# Editing a minibinder against an Actinomycetes carboxymuconolactone decarboxylase family protein

Target sequence: MEPVRRDLPHGSRPLRGGTAQVSRTTVLDREVGQALSALSATAKRGLGDPGLAELVVIRASQLNHCAFCLDMHLALARRHGVSERQLDLLAAWEEAGDGVFDERERAALALTEAVTILTDGFVPAEVYSAAAKHFDEPRLAHLIALIVAINNWNRVMVARRIPPGGHTP

Starting binder: MIKVTAEIVDEDDKYVVFVLVFESDKGVLFFADYEIKNEEFSEESVLSVSDELIEIFPDELREYADDDDDEVEIIIKR

Computed backbone of the complex, before any changes:
């Protein structure tokens, strides 16, 4: 894997150094990965809605600009039967209205935004209350845990600089 | 070569939740958690998900998949 092979446009990105640069960890520590995965798995199980879980995870990945996580979870969402229409419109879910995302989905997505962009309102009371109407106490706790878990994964994958993949010519 | 281990972390009469651990001889590459209906859980469905995820790995990870890894080993742990 070549660390840098092309010049970057001037002023757009830091240049990658030569052999003196410290490699970003190329493999994930197994124990750390297992702990992060256990959190994700526990949260998904407690939420009990695989399609909604993927919508939440994808939205957080969009907000954090984690291309790898976004690419991966779009594939997983399709396996869970999430419609192409919802996936295509997810980035604009608020403006798309309740005809595309129902009230429960919209409450979860609003909470996803608030927890992900934490300092933009510190999870406003109206966002939390809307989620509490659609998710009982245990499910709401697991929804919050799911949002936290994907935010952790987004940060790990971006810090490792793992790009999106797939079969793009 | 990529080895895939499916570690079951929770299950009930409706769903099985498992973590796919993707490893090479260089170490752990990636983790993916997946929830599937209990009635659909099988070595075949685990393999199907694993293969699909490997197919979308970036070149930085796929390099370890293209040689000697046309075989995926599924280990189910409880």
């Amino acid at each position: 894997m070549e660390p840098v092979r092309r010049d970057l446009p001037h002023g757009s990105r830091p240049l990658r150094g030569g052999t003196a640069q410290v490699s970003r960890t190329t493999v994930l520590d197994r124990e750390v990965g297992q702990a992060l995965s256990a959190l994700s798995a526990t949260a998904k199980r407690g939420l009990g809605d695989p399609g909604l879980a993927e919508l939440v995870v994808i939205r957080a990945s969009q907000l954090n600009h984690c291309a790898f996580c976004l690419d991966m979870h779009l594939a997983l969402a399709r396996r869970h039967g999430v419609s192409e229409r919802q996936l295509d419109l997810l980035a604009a879910w608020e403006e798309a209205g309740d005809g595309v995302f129902d009230e429960r989905e919209r409450a979860a997505l609003a909470l996803t935004e608030a927890v992900t962009i934490l300092t933009d309102g510190f999870v406003p009371a109206e966002v939390y209350s809307a989620a509490a109407k659609h998710f009982d106490e245990p499910r709401l706790a697991h929804l919050i845990a799911l949002i936290v878990a994907i935010n952790n994964w987004n940060r790990v994958m971006v810090a490792r600089r793992i790009p999106p993949g797939g079969h793009t010519p | 070569m990529i080895k895939v281990t499916a570690e079951i972390v929770d299950e009930d009469d409706k769903y099985v939740v498992f973590v796919l651990v993707f490893e090479s001889d260089k170490g752990v590459l990636f983790f993916a958690d997946y929830e599937i209906k209990n009635e659909e859980f099988s070595e075949e469905s685990v393999l199907s998900v694993s293969d699909e995820l490997i197919e979308i790995f970036p070149d930085e990870l796929r390099e370890y998949a293209d040689d000697d890894d046309d075989e995926v080993e599924i280990i189910i742990k409880r």

All structures and binding effects here are model predictions, and experiments might show something different.

## The helix and central strands

The first design put tryptophan in place of the binder's Val49, a helix residue resting against target Arg79. It was predicted to be damaging, so the starting binder remained the template, the best design so far. No reliable pose emerged, perhaps because the indole was too bulky.

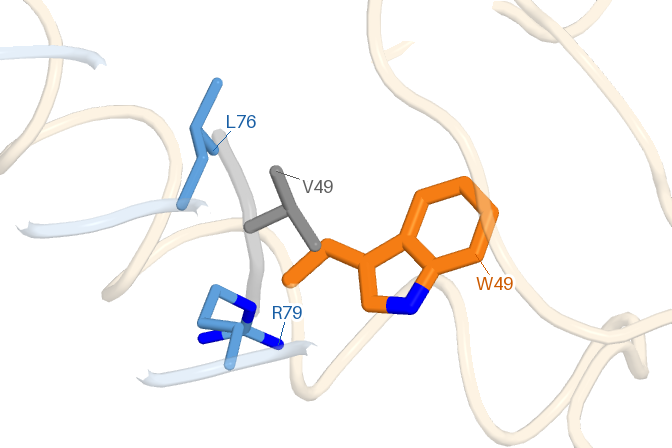
Tryptophan (orange) in place of Val49 (gray), overlaid on the earlier pose, with target Leu76 and Arg79 (blue). Throughout, dashed lines are the polar contacts of just the one model drawn; only those that persist from model to model count as bonds in the text.

Next came aspartate in place of helix residue Glu55, which grazed target Gly166 and His167. This was predicted to be tolerated, and the template stayed. The shorter acid made no steady contact, but there was probably little to lose.

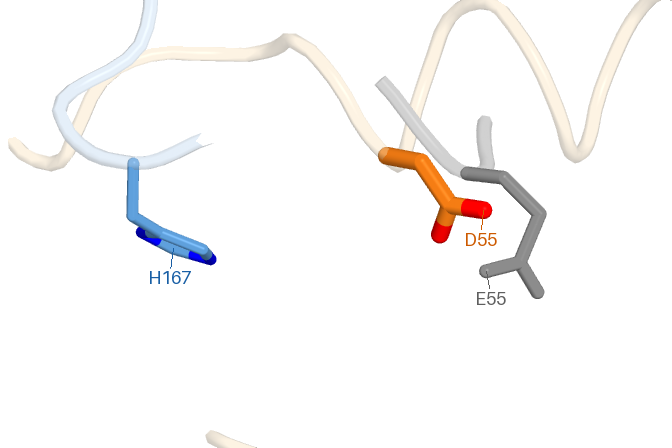
Aspartate in place of Glu55, with target His167.

The third design had two helix edits: valine in place of Glu52, which salt-bridged target Arg79, and tyrosine in place of Arg62, which had no steady partner. Predicted to be advantageous, it became the template. Val52 met target Ala75 and Tyr62 met target Leu8 and His10, while binder Asp70 and Val72 gained backbone hydrogen bonds to target Leu8 and Arg6. Engaging the target's N-terminal segment plausibly helped.

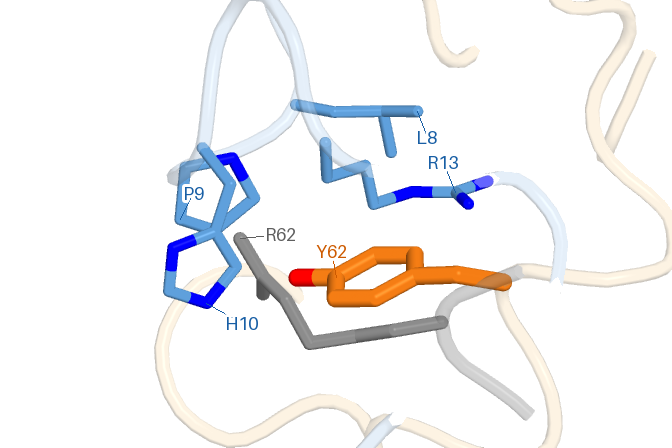
Tyrosine in place of Arg62, with the old binder overlaid on the new pose, near target Leu8, Pro9, His10 and Arg13.

Asparagine in place of Val17 on strand 2 came with two helix edits, tyrosine in place of Val49 and asparagine in place of Ile56. The originals touched target Ala41, Arg79 and Met72, respectively. The set was predicted to be damaging and was dropped. Tyr49 reached target Leu76 and Arg79, and Asn56 hydrogen-bonded to target Gly166's backbone, but Asn17 made only glancing contacts. Lost hydrophobic packing may have outweighed the gains.

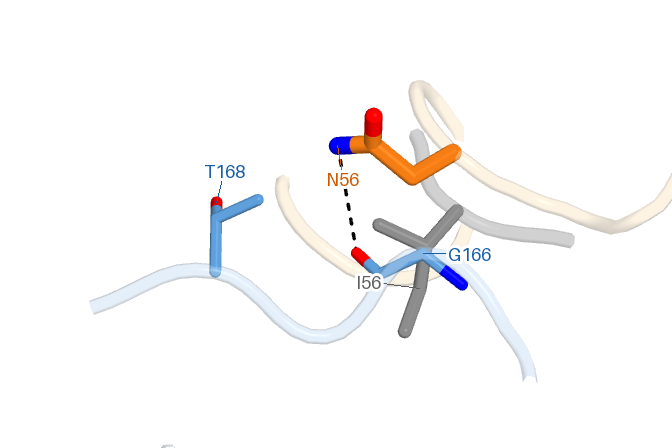
Asparagine in place of Ile56, with the old binder overlaid on the new pose, near target Gly166 and Thr168.

Binder Phe31, on strand 3, nestled among target Leu28, Arg30, Gly33, Gln34 and Trp153. Asparagine in its place was combined with isoleucine in place of Leu53 and arginine in place of Glu60, helix residues touching target Met72 and Leu76, and Pro163, respectively. The design was predicted to be severely damaging and was discarded. It had no dependable pose. Losing the well-packed ring was a likely cause, though no edit was isolated.

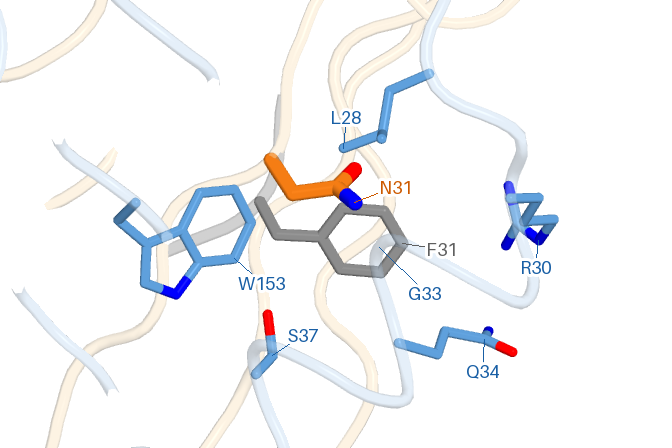
Asparagine in place of Phe31, with target Leu28, Arg30, Gln34 and Trp153.

## Strand 1 and the helix face

Serine went in place of Asp10, a strand 1 residue salt-bridged to target Arg45. This edit was predicted to be advantageous and was carried forward. Ser10 hydrogen-bonded to the same arginine. Farther away, binder Phe57 settled against target Phe68 and Met72, and binder Ile56 gained a backbone bond to target Gly166. A small polar group apparently sufficed, and may have let the binder sit better.

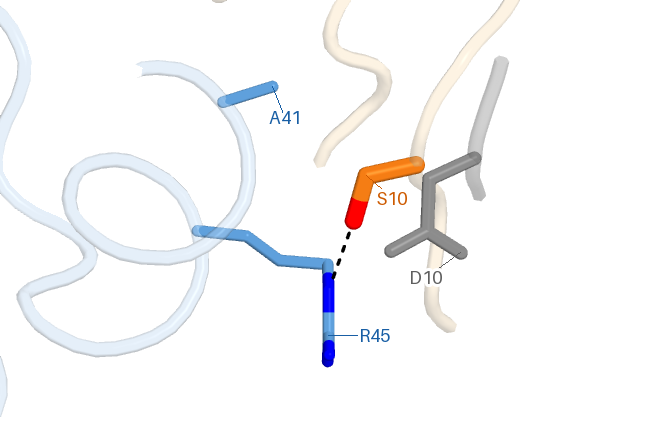
Serine in place of Asp10, with target Ala41 and Arg45.

The next design had asparagine in place of both Phe57 and Tyr62 on the helix. The former touched target Phe68, Met72 and Gly165, and the latter target Leu8, Pro9, Arg13 and Pro14. Predicted to be severely damaging, the pair was rejected. No credible pose remained, suggesting that small amides could not replace one or both rings on these largely nonpolar patches.

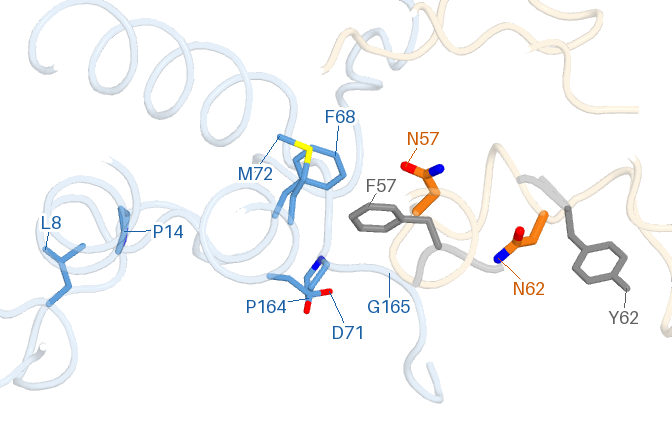
Asparagine in place of Phe57 and Tyr62, with target Leu8, Pro14, Phe68 and Met72.

Glutamate then went back in place of Val52, which by now only brushed target Ala75 and Arg79. The reversal was predicted to be damaging, so valine stayed. The salt bridge to target Arg79 returned, but packing shifted, with binder Ala32 losing target Met72 and binder Ile54 losing target Arg6. Other contacts were gained, so the cause was unclear.

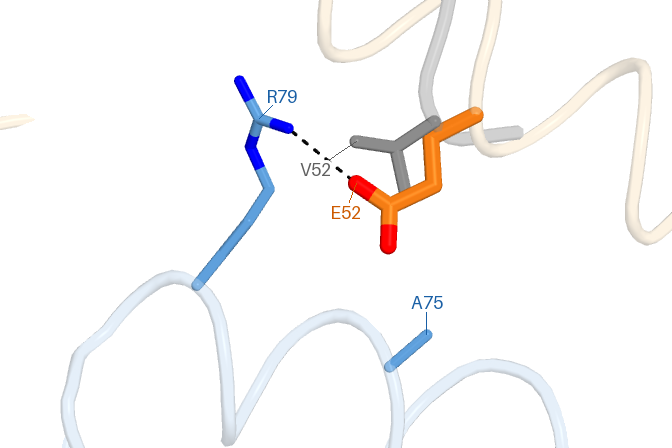
Glutamate in place of Val52, with target Ala75 and Arg79.

Another design put threonine in place of Glu11 on strand 1, proline in place of Glu43 and glutamine in place of Leu61 on the helix, and proline in place of loop residue Asp68. Only Leu61 had a firm contact, with target Leu8. The combination was predicted to be highly damaging and was abandoned. It gave no reliable pose, possibly because proline disturbed the fold or glutamine suited the target's leucine poorly.

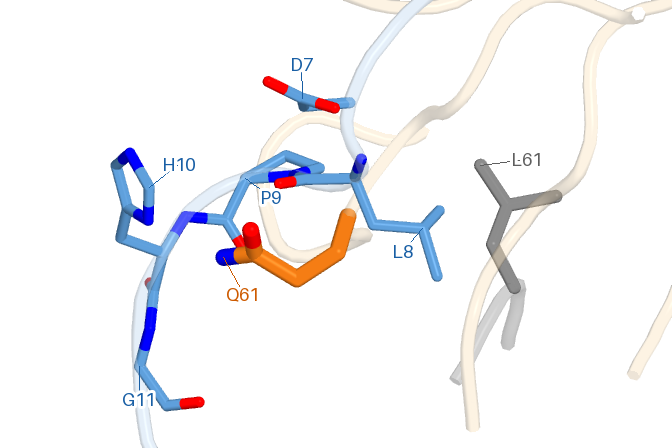
Glutamine in place of Leu61, overlaid on the earlier pose, with target Asp7 through Gly11.

## Strand 3 and the target's N-terminal segment

Methionine was tried in place of Glu35, which lay on strand 3 against target Lys44 and Pro50. The edit was predicted to be advantageous and entered the template. Met35 kept both partners and added target Arg45 and Gly48, so a flexible nonpolar chain seemingly covered this patch better than an acid, despite the nearby positive charges.

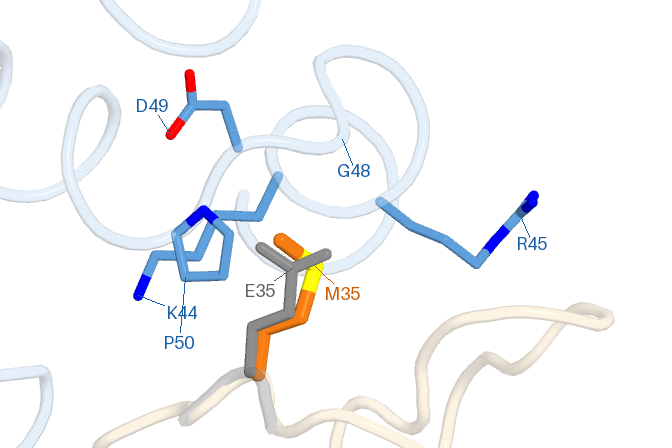
Methionine in place of Glu35, with target Lys44, Arg45, Gly48 and Pro50.

Then came lysine in place of Glu11, which skimmed target Arg45, and two helix edits: arginine in place of Glu55, which skimmed target Pro9 and Thr168, and serine in place of Pro58, which rested on target Phe68. Together they were predicted to be advantageous, and all were kept. Lys11 and Arg55 hardly engaged, but Ser58 met target Pro9, and binder Phe57 gained packing against target Phe68, Met72 and Pro164. Removing proline may have let the helix seat that ring better.

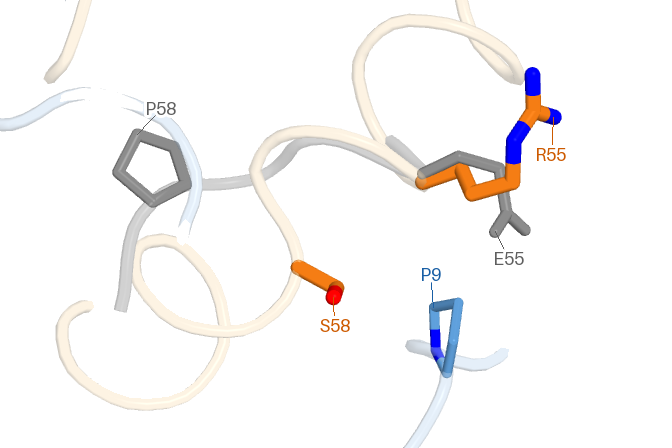
Serine in place of Pro58 and arginine in place of Glu55, with the old binder overlaid on the new pose, near target Pro9.

The following design put phenylalanine in place of Val17, which touched target Ala41 and Arg45, and glutamate in place of strand 3's Leu29, whose backbone bonded to target Arg160. It also had histidine in place of loop residue Asp70, beside target Asp7 and Leu8, and tryptophan in place of strand 4's Glu73, salt-bridged to target Arg5. It was predicted to be severely damaging and was set aside. Glu29 salt-bridged target Arg160, His70 leaned on target Leu8, and Trp73 covered target Pro3 through Arg5. However, Phe17 lost target Ala41, and binder Asp12 lost its bridge to target Arg45. Crowding there, or losing the Arg5 bridge, might have been responsible.

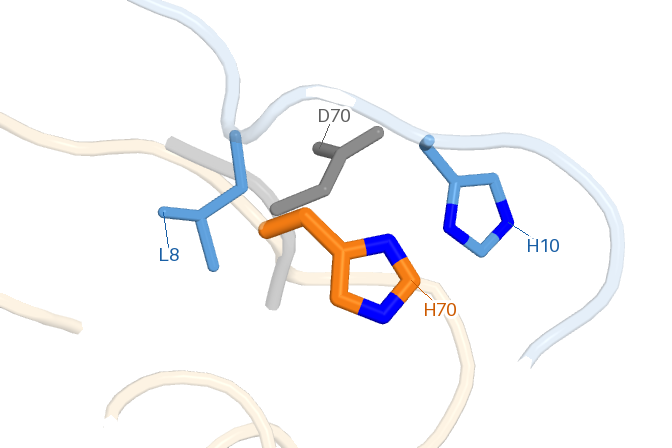
Histidine in place of Asp70, with target Leu8 and His10.

Threonine in place of Asp70, still near the like-charged target Asp7, was paired with arginine in place of helix residue Glu63, which grazed target Leu15 and Thr19. The pair was predicted to be tolerated, leaving the template unchanged. Arg63 stayed peripheral and Thr70 kept the backbone bond to target Leu8, which perhaps mattered more than charge.

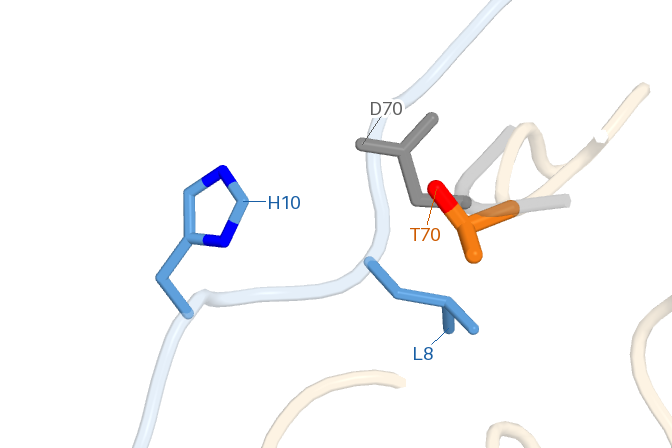
Threonine in place of Asp70, with target Leu8 and His10.

On strand 3, phenylalanine went in place of Ala32, which touched target Met72. The same design's helix had leucine in place of Asp59, which brushed target Gly166 and His167, and tryptophan in place of Tyr62, which touched target Leu8 and Pro14. These edits were predicted to be tolerated but were not kept. Phe32 added target His73 and Leu76, and the other two also spread over more surface. Losses elsewhere, including binder Phe31's contact with target Leu28, may have cancelled any benefit.

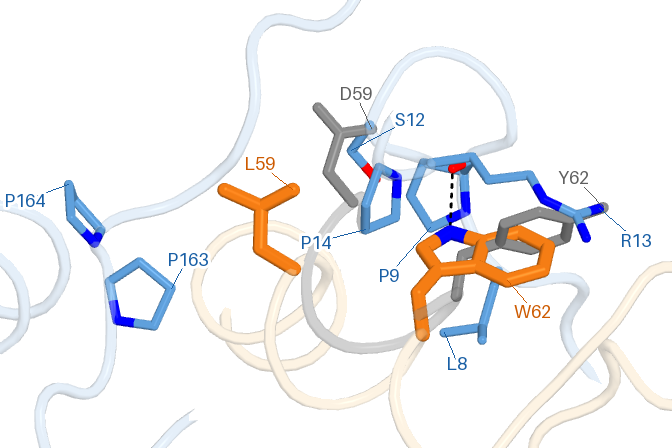
Tryptophan in place of Tyr62 and leucine in place of Asp59, with target Leu8, Pro9, Pro14 and Pro163.

## Strands 2 and 4

Glutamate was tried in place of Val21, a strand 2 residue just reaching target Arg30. It was predicted to be tolerated, and the template stood. A salt bridge to that arginine formed, but such bridges often barely repay the cost of shedding water.

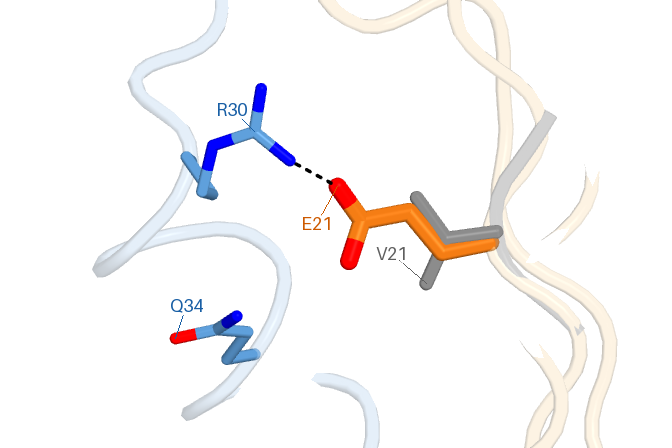
Glutamate in place of Val21, with target Arg30 and Gln34.

That edit recurred with lysine in place of Val16 on strand 2, glutamate in place of Val52, and glycine in place of Glu71 on strand 4. Val16 had no steady partner, Val52 brushed target Ala75 and Arg79, and Glu71 bridged target Arg5 while close to target Asp7. Predicted to be advantageous, this design became the template. Glu21 bonded to target Arg30 and Gln34, Glu52 bridged target Arg79, and Lys16 and Gly71 made little or no contact. Relieving repulsion from target Asp7 may have helped. Neither glutamate had helped alone, and no single edit could be credited.

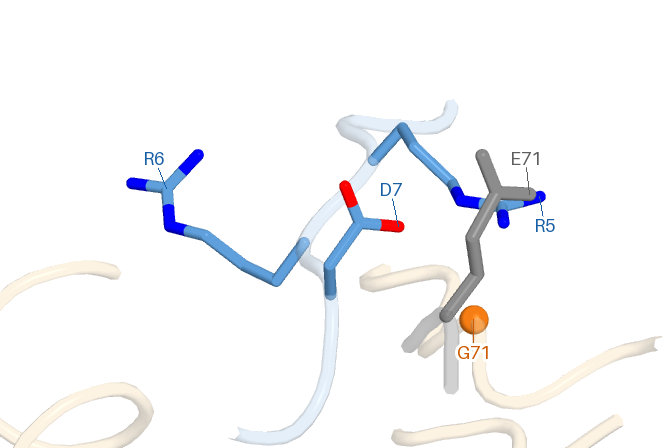
Glycine in place of Glu71, with target Arg5, Arg6 and Asp7.

## The whole interface

The best design overall, predicted to bind far better than the start, was: MIKVTAEIVSKDDKYKVFVLEFESDKGVLFFADYMIKNEEFSEESVLSVSDELIRIFSDELYEYADDDDDGVEIIIKR

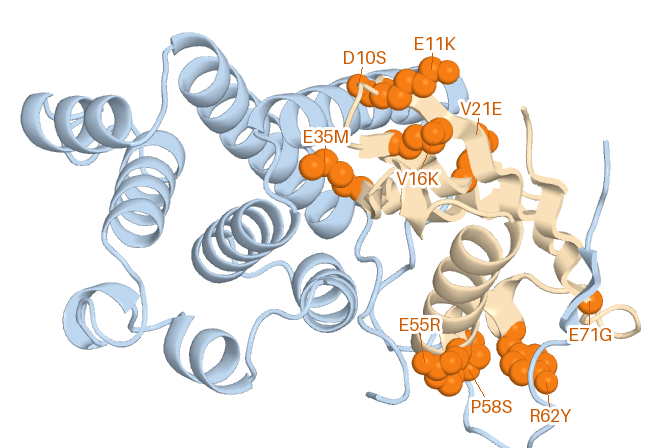
The final complex, with the target pale blue, the binder pale orange and side chains that differ from the start as orange spheres.

The predictions favored aromatic binder residues at three sites: Phe31 by target Trp153, Phe57 on target Phe68 and Met72, and Tyr62, alongside Leu61, on target Leu8. That evidence came from combined edits. Single edits supported a small polar Ser10 at target Arg45 and a flexible nonpolar Met35 by target Pro50. Binder Asp70, Val72 and Ile74 held the target's N-terminal strand through backbone bonds, while the preference at binder position 52 seemed to depend on context.

The predictions disfavored tryptophan at binder position 49, and combinations that swapped hydrophobic contact residues for amides, replaced Val17 or introduced prolines. Extra salt bridges or larger side chains did not reliably improve predicted binding.